Mutating a nanobody against an FCP1 homology domain protein

The target was an FCP1 homology domain-containing protein from the Patescibacteria group.

Target sequence: MQEEPKKGKIIAFDFDGVVAQYNGFVSHDDVQEPIAETIKAMNLLKEKGFRILIFSTRGTEFLKKYCERFSIPADFINDNPEMRGENPGKPVAWLYVDDRAIRYIGQTAETLVSEIEQFKAYWKR

Starting nanobody, numbered sequentially along the chain: QVQLVESGGGLVQPGGSLRLSCAASGFTFSKYNLNWYRQVPGQGLEWVTSITTDGETDYADSVKGRFTVSRDNPKSTVSLQMNSLKPEDTGVYYCMAFYFTPNPIQHWGQGTQVTVSS

Computed backbone of the complex, before any changes:
Amino acid sequence: MQEEPKKGKIIAFDFDGVVAQYNGFVSHDDVQEPIAETIKAMNLLKEKGFRILIFSTRGTEFLKKYCERFSIPADFINDNPEMRGENPGKPVAWLYVDDRAIRYIGQTAETLVSEIEQFKAYWKR
Amino acid sequence: QVQLVESGGGLVQPGGSLRLSCAASGFTFSKYNLNWYRQVPGQGLEWVTSITTDGETDYADSVKGRFTVSRDNPKSTVSLQMNSLKPEDTGVYYCMAFYFTPNPIQHWGQGTQVTVSS
Repeated sequence: MQEEPKKGKIIAFDFDGVVAQYNGFVSHDDVQEPIAETIKAMNLLKEKGFRILIFSTRGTEFLKKYCERFSIPADFINDNPEMRGENPGKPVAWLYVDDRAIRYIGQTAETLVSEIEQFKAYWKR
Repeated sequence: QVQLVESGGGLVQPGGSLRLSCAASGFTFSKYNLNWYRQVPGQGLEWVTSITTDGETDYADSVKGRFTVSRDNPKSTVSLQMNSLKPEDTGVYYCMAFYFTPNPIQHWGQGTQVTVSS
């Protein structure tokens, strides 16, 4: 009996501020430099059997061109064709890496509201 | 087996020049995008430059005008000419090869040390 290869868990990365340098604004003429530590982490995850999805409000064709141009090892962009939910707006992933997120751990309403009100992205001071 | 081997690193004075080379084997070189990264002592990894299969280049702002990437497909090499070197250019320089599909995995070399110091 031959066991099928196990499909690795999908890690979804945001684009601006996670894959590419971001400071709250990108002009039409600027090329966003890739964030090298993120890109290396993606490769290390792939070596460990994970798969990489980029999920962003940026257009899918823009993201494909960026990944090809800057050698970003994304398996999927804005879509998980293996496990589509009924909602087209959020690809299924095991974990999401995002610079603007709060980890929900069962906080009270008041604590969660306070965390939201106090939140600052790392690139904002 | 895929291999990337960097060479040409060394010790150089500020304002000097070095030429790095990366010899590739085990894949069809002309189909791969090539990249240079550097690991800065006490800091993180930085993207330096990329060159596509079509020869299009991009450079980090910190190296524009001083560094030039080139590729020689017949010799399966990518090179980095580094001019007007500064102490902040000190680091371990890695070449990386990338083929977008069907399995988009990066292949990294082992690195070559560049030290810019008086």

All structures and binding effects here are model predictions, and experiments might show otherwise.

For the variant with N to D at position 35 and F to I at 98, predicted binding deteriorated sharply. The binder's N35 had hydrogen-bonded to the target's S71, while F98, in CDR3, lay against target residues S71, I72 and P73. The variant found no reliable pose, and either the new charge or the missing ring could have been responsible.

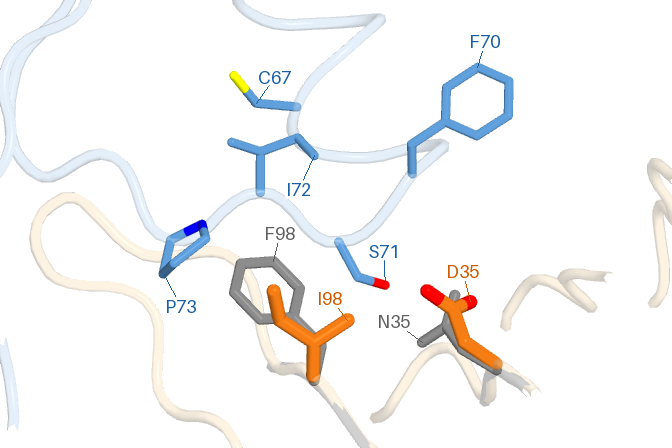
F98I and N35D laid onto the earlier pose near target S71, I72 and P73, with old side chains gray, new ones orange and target residues blue. Each close-up shows one of several predicted models, with close polar atoms joined by dashes; the description keeps to bonds found in a majority of the models.

With D to G at 58 and N to Q at 103 introduced, computed affinity fell steeply. D58, in CDR2, had rested on the target's R69 and F70 and formed a salt bridge with R69, whereas N103 only grazed target K46. Glycine has no side chain to offer, which may explain why no clear pose emerged.

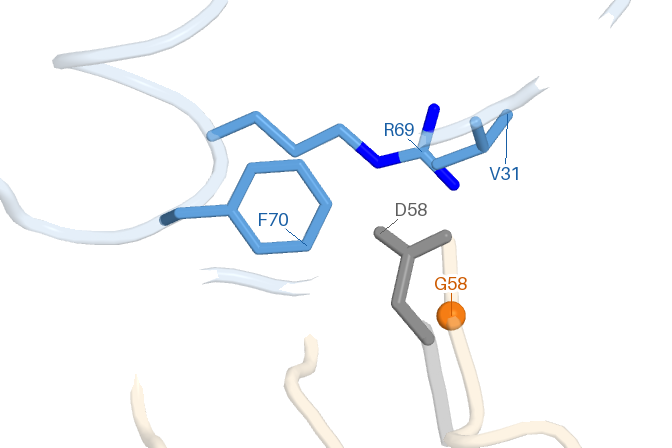
D58G near target R69 and F70.

Relative to the starting design, D to Y at 58 with P to V at 104 made the modelled interaction much weaker. This removed the acid facing target R69 and the CDR3 proline resting on target P73. The complex was too uncertain to show which mattered.

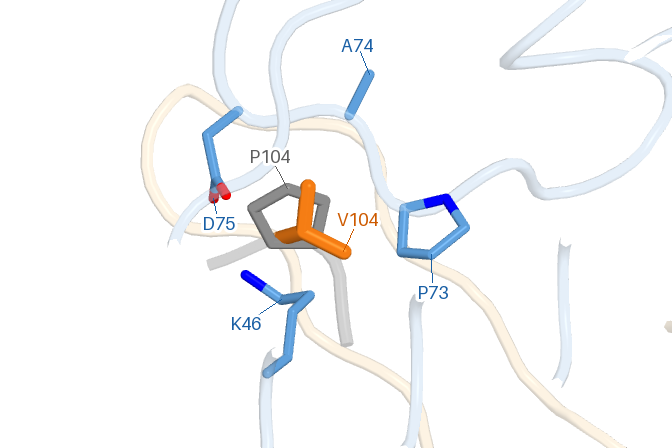
P104V near target P73, A74 and D75.

Combining N to A at 33, D to N at 58, Y to F at 59 and F to A at 98 was predicted to loosen the hold on the target greatly. Alanine could replace neither N33's hydrogen bond to the backbone of target E68 nor F98's broad packing, and position 58 lost its charge. Y59 had made no lasting contact. No dependable pose remained.

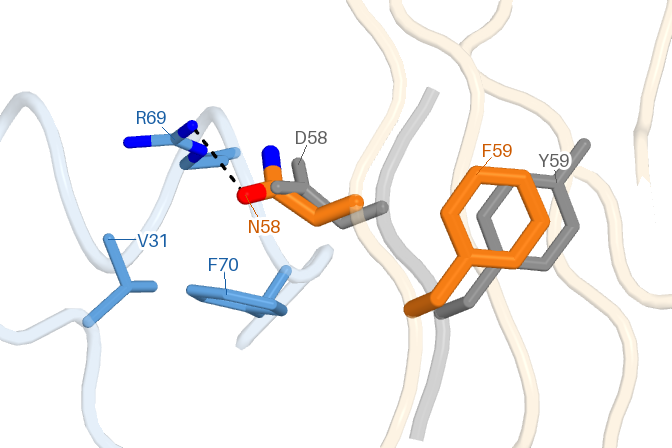
D58N and Y59F near target R69 and F70.

With N to W at 35 and S to G at 50, predicted binding weakened drastically. S50 had only brushed the target's R69 and F70. Tryptophan may have been too bulky for N35's place beside target S71, though there was no trustworthy pose to confirm it.

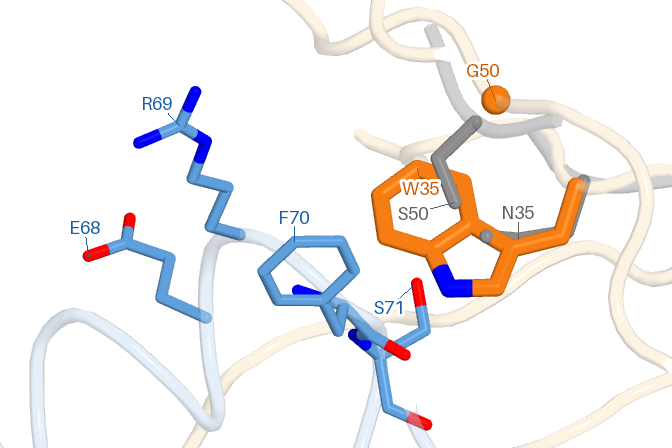
N35W and S50G laid onto the earlier pose near target R69, F70 and S71.

The variant with F to Y at 100 and Q to S at 106 was predicted to bind better than the starting design. Tyrosine kept the ring against target C67 and E68, and its hydroxyl allowed a new hydrogen bond to the backbone of target K64. S106 still hydrogen-bonded to target N43 but gave up glutamine's contacts with S71 and P73. Meanwhile, the binder's M96 left S71, and P104 spread onto target A74 and D75. Either mutation could have driven the gain, and both were carried forward.

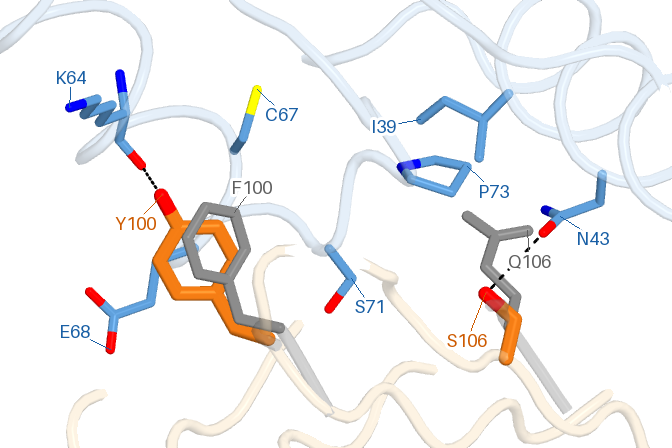
F100Y and Q106S near target N43, K64, C67 and E68.

For F to V at 98 with Y to A at 100, computed binding dropped far below the best design so far. These aromatic rings had covered target residues C67, E68 and S71 through P73. The smaller side chains probably left too little packing, and the binder had no convincing pose.

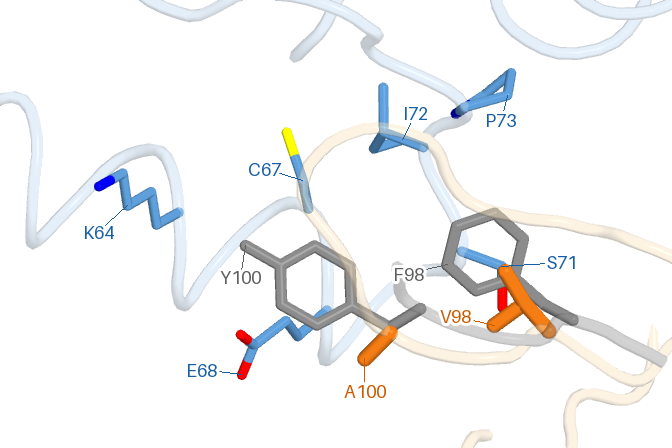
F98V and Y100A near target C67, E68, S71 and P73.

With N to Y at 33 and D to Q at 58 introduced, predicted affinity held about steady. Y33, in CDR1, both hydrogen-bonded to and packed against target E68, although Y100 slipped off target C67. Q58 still lay on target R69 and F70 without the salt bridge, suggesting that this position did not need an acid. Neither mutation was kept.

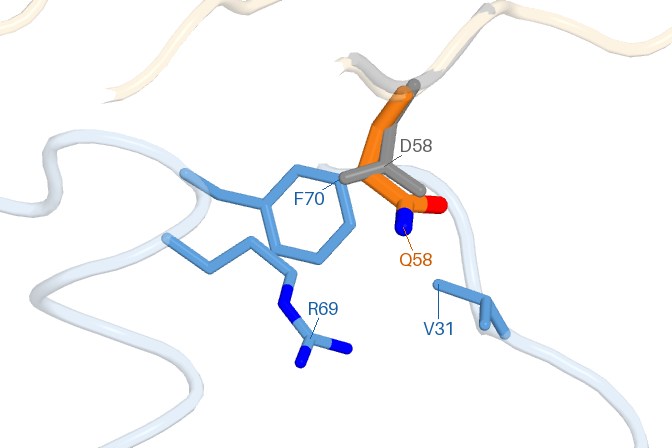
D58Q near target R69 and F70.

Relative to the best design so far, N to S at 35, Y to F at 59, P to S at 104 and S to T at 106 made the modelled interaction far weaker. The shorter S35 may have fallen short of target S71, and S104 lacked the ring that had lain along target P73, A74 and D75. Without a settled pose, the milder swaps could not be cleared either.

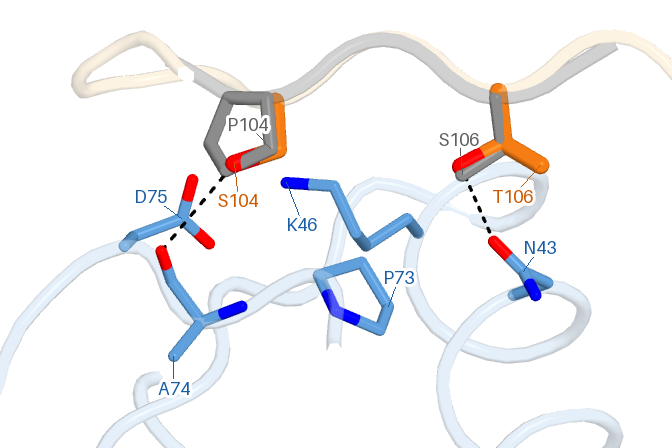
P104S and S106T near target N43, P73, A74 and D75.

A variant with Y to H at 100, N to H at 103, P to I at 104 and S to H at 106 was expected to hold the target much more weakly. It rewrote the CDR3 residues that had met target K64, P73 and N43, and yielded no credible pose from which to assign a cause.

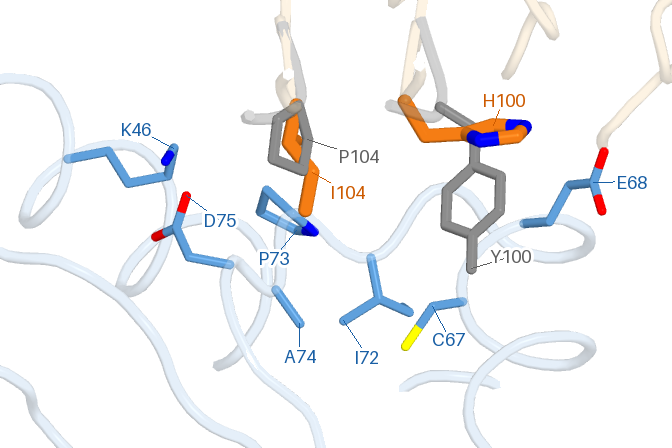
P104I and Y100H laid onto the earlier pose near target C67, E68 and P73.

With T to I at 57, D to L at 58, Y to L at 99 and I to T at 105, predicted binding improved. Only position 58 touched the target consistently. Leucine kept the packing on target R69 and F70, and the binder's E56 took over the salt bridge to R69. A nonpolar side chain plausibly suited the phenyl ring and arginine stem, but no mutation was tested alone. All four were carried forward.

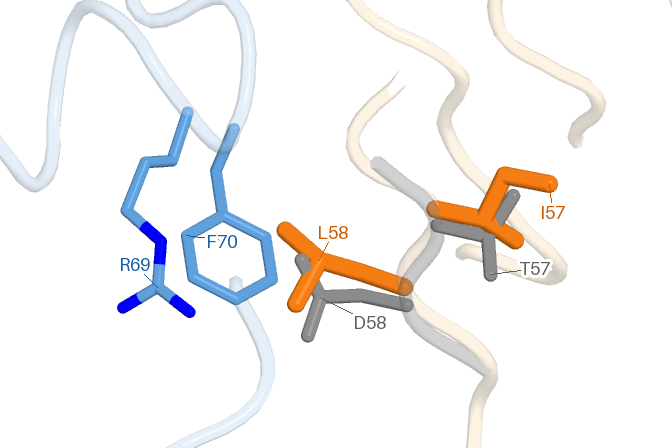
D58L and T57I near target R69 and F70.

The variant with E to Q at 56, Y to H at 100, P to V at 104 and S to L at 106 was predicted to perform worse than the best design so far. Q56 lost the salt bridge to target R69, and H100 made no lasting contact. V104 touched target K46 and P73 but left A74 and D75, while L106 traded the hydrogen bond to target N43 for packing. The new nonpolar contacts apparently did not cover the losses.

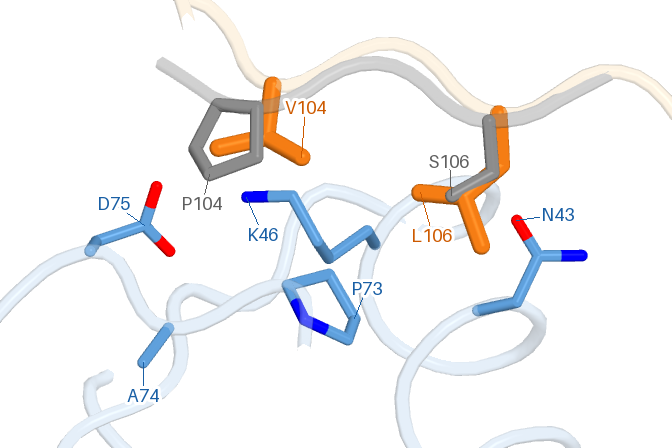
P104V and S106L near target N43, K46 and P73.

For L to I at 58 with F to V at 98, predicted binding deteriorated severely. I58 preserved the contacts with target R69 and F70, but V98 reached only target S71, losing I72 and P73. Y100 also lost its bond to target K64, although P104 gained a backbone hydrogen bond to target K46. The missing ring at 98 was the likelier cause.

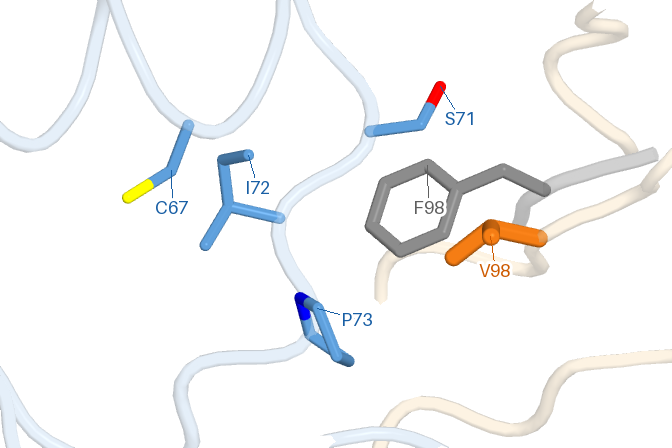
F98V near target S71, I72 and P73.

With N to R at 35, L to P at 58, F to N at 98 and Y to R at 100 introduced, computed affinity plunged. Polar side chains replaced both rings, a long charged one replaced the partner of target S71, and proline may have distorted CDR2. No reliable pose was found.

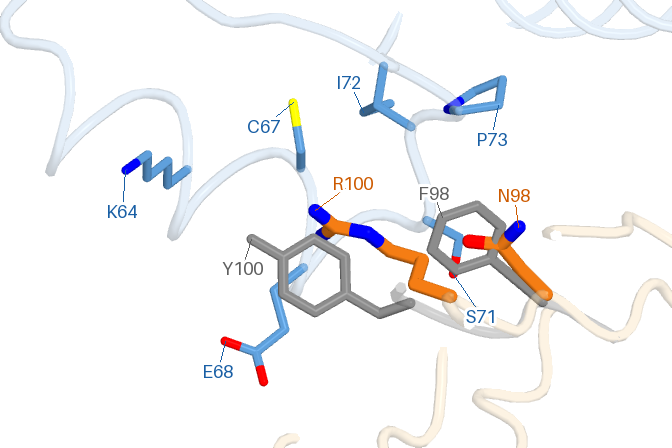
Y100R and F98N laid onto the earlier pose near target C67, E68, S71 and P73.

Relative to the best design so far, T to S at 53, L to S at 58, Y to M at 100 and N to T at 103 left the modelled interaction about as strong. S58 hydrogen-bonded to target R69 and still touched F70, while position 53 stayed clear of the target. M100 kept only the packing on target C67, and T103 lost a hydrogen bond that N103 had by then formed with target K46. The contacts did not readily explain why these losses cost so little. The variant was not kept.

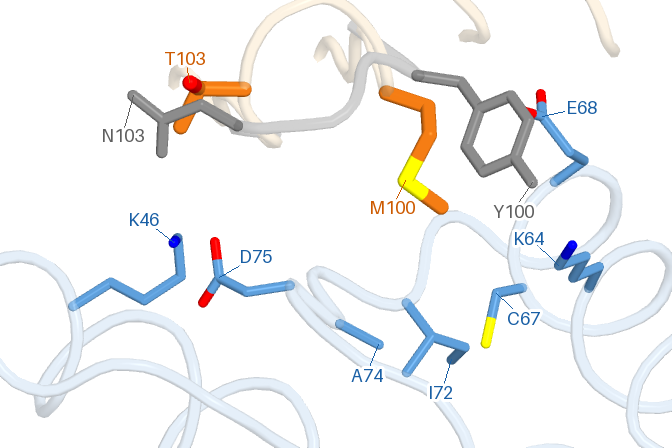
Y100M and N103T near target K46, C67 and D75.

Adopting N to E at 33, L to P at 58, Y to S at 100 and S to M at 106 was predicted to weaken the hold greatly. E33 would have put an acid near the target's acidic E68, and S100 offered little to pack against target C67. With no clear pose, these remained guesses.

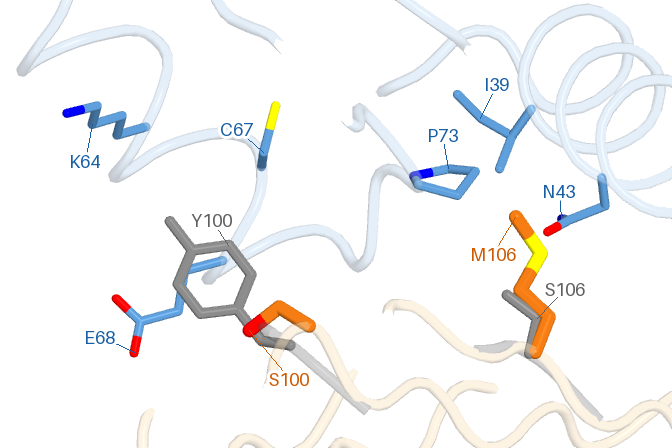
Y100S and S106M laid onto the earlier pose near target N43, C67 and E68.

With E to R at 56, F to V at 98, Y to F at 100 and S to R at 106, predicted binding weakened sharply, and no convincing pose remained. R56 would have faced the like charge of target R69, and position 98 again lost its ring. F100 was a less likely culprit, since the starting design had docked with it.

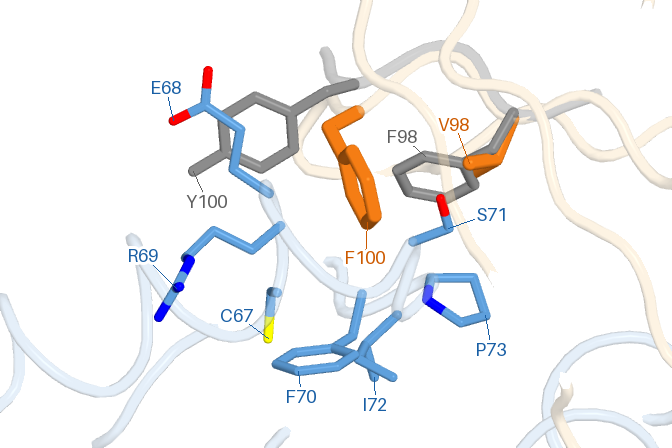
Y100F and F98V laid onto the earlier pose near target C67, E68, S71 and P73.

The variant with N to H at 35 and P to R at 104 was predicted to bind worse than the best design so far. H35 kept the hydrogen bond to target S71 and added packing on F70 and S71, and L58 reached target V31. However, R104 made no lasting contact, F98 left target I72, and Y100 left target K64 and E68. Losing the proline may have unsettled CDR3.

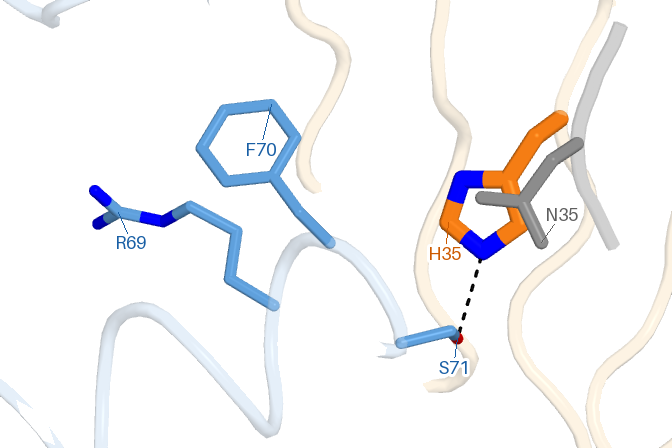
N35H near target F70 and S71.

The best design overall had a confidently modelled interface and was predicted to bind far better than the start. It carried F to Y at 100 and Q to S at 106, plus T to I at 57, D to L at 58, Y to L at 99 and I to T at 105.

Final sequence: QVQLVESGGGLVQPGGSLRLSCAASGFTFSKYNLNWYRQVPGQGLEWVTSITTDGEILYADSVKGRFTVSRDNPKSTVSLQMNSLKPEDTGVYYCMAFLYTPNPTSHWGQGTQVTVSS

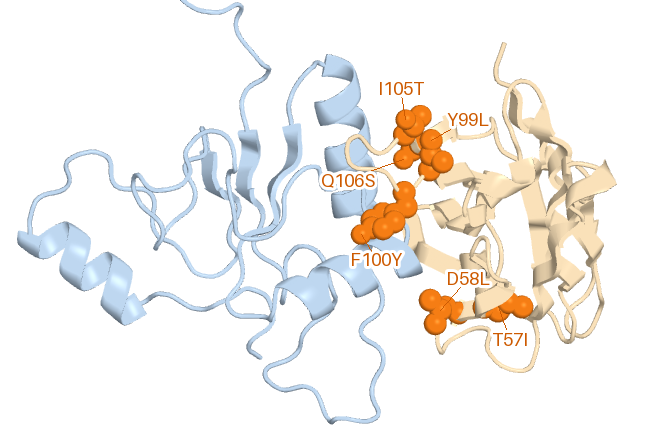
The whole final complex, with the target pale blue, the binder pale orange and the changed side chains as orange spheres.

The predictions favored a binder that covers the target from K64 to D75, with F98 on S71 through P73, P104 on P73 through D75 and N35 hydrogen-bonded to S71. Every variant that replaced one of those three binder residues fared worse, though always alongside other mutations. They also favored tyrosine at 100, with methionine tolerated, a small polar residue at 106 for target N43, and an acid within reach of target R69. Leucine at 58 worked with E56 supplying that acid, and glutamine and serine were tolerated there too. Framework residues Y37, L45 and W47 packed on the target between E33 and K40 throughout the designs that were kept, but were never varied. The changes to avoid, on these predictions, were shrinking 98, replacing the proline at 104, putting charge or great bulk at 35, and using glycine or proline at 58.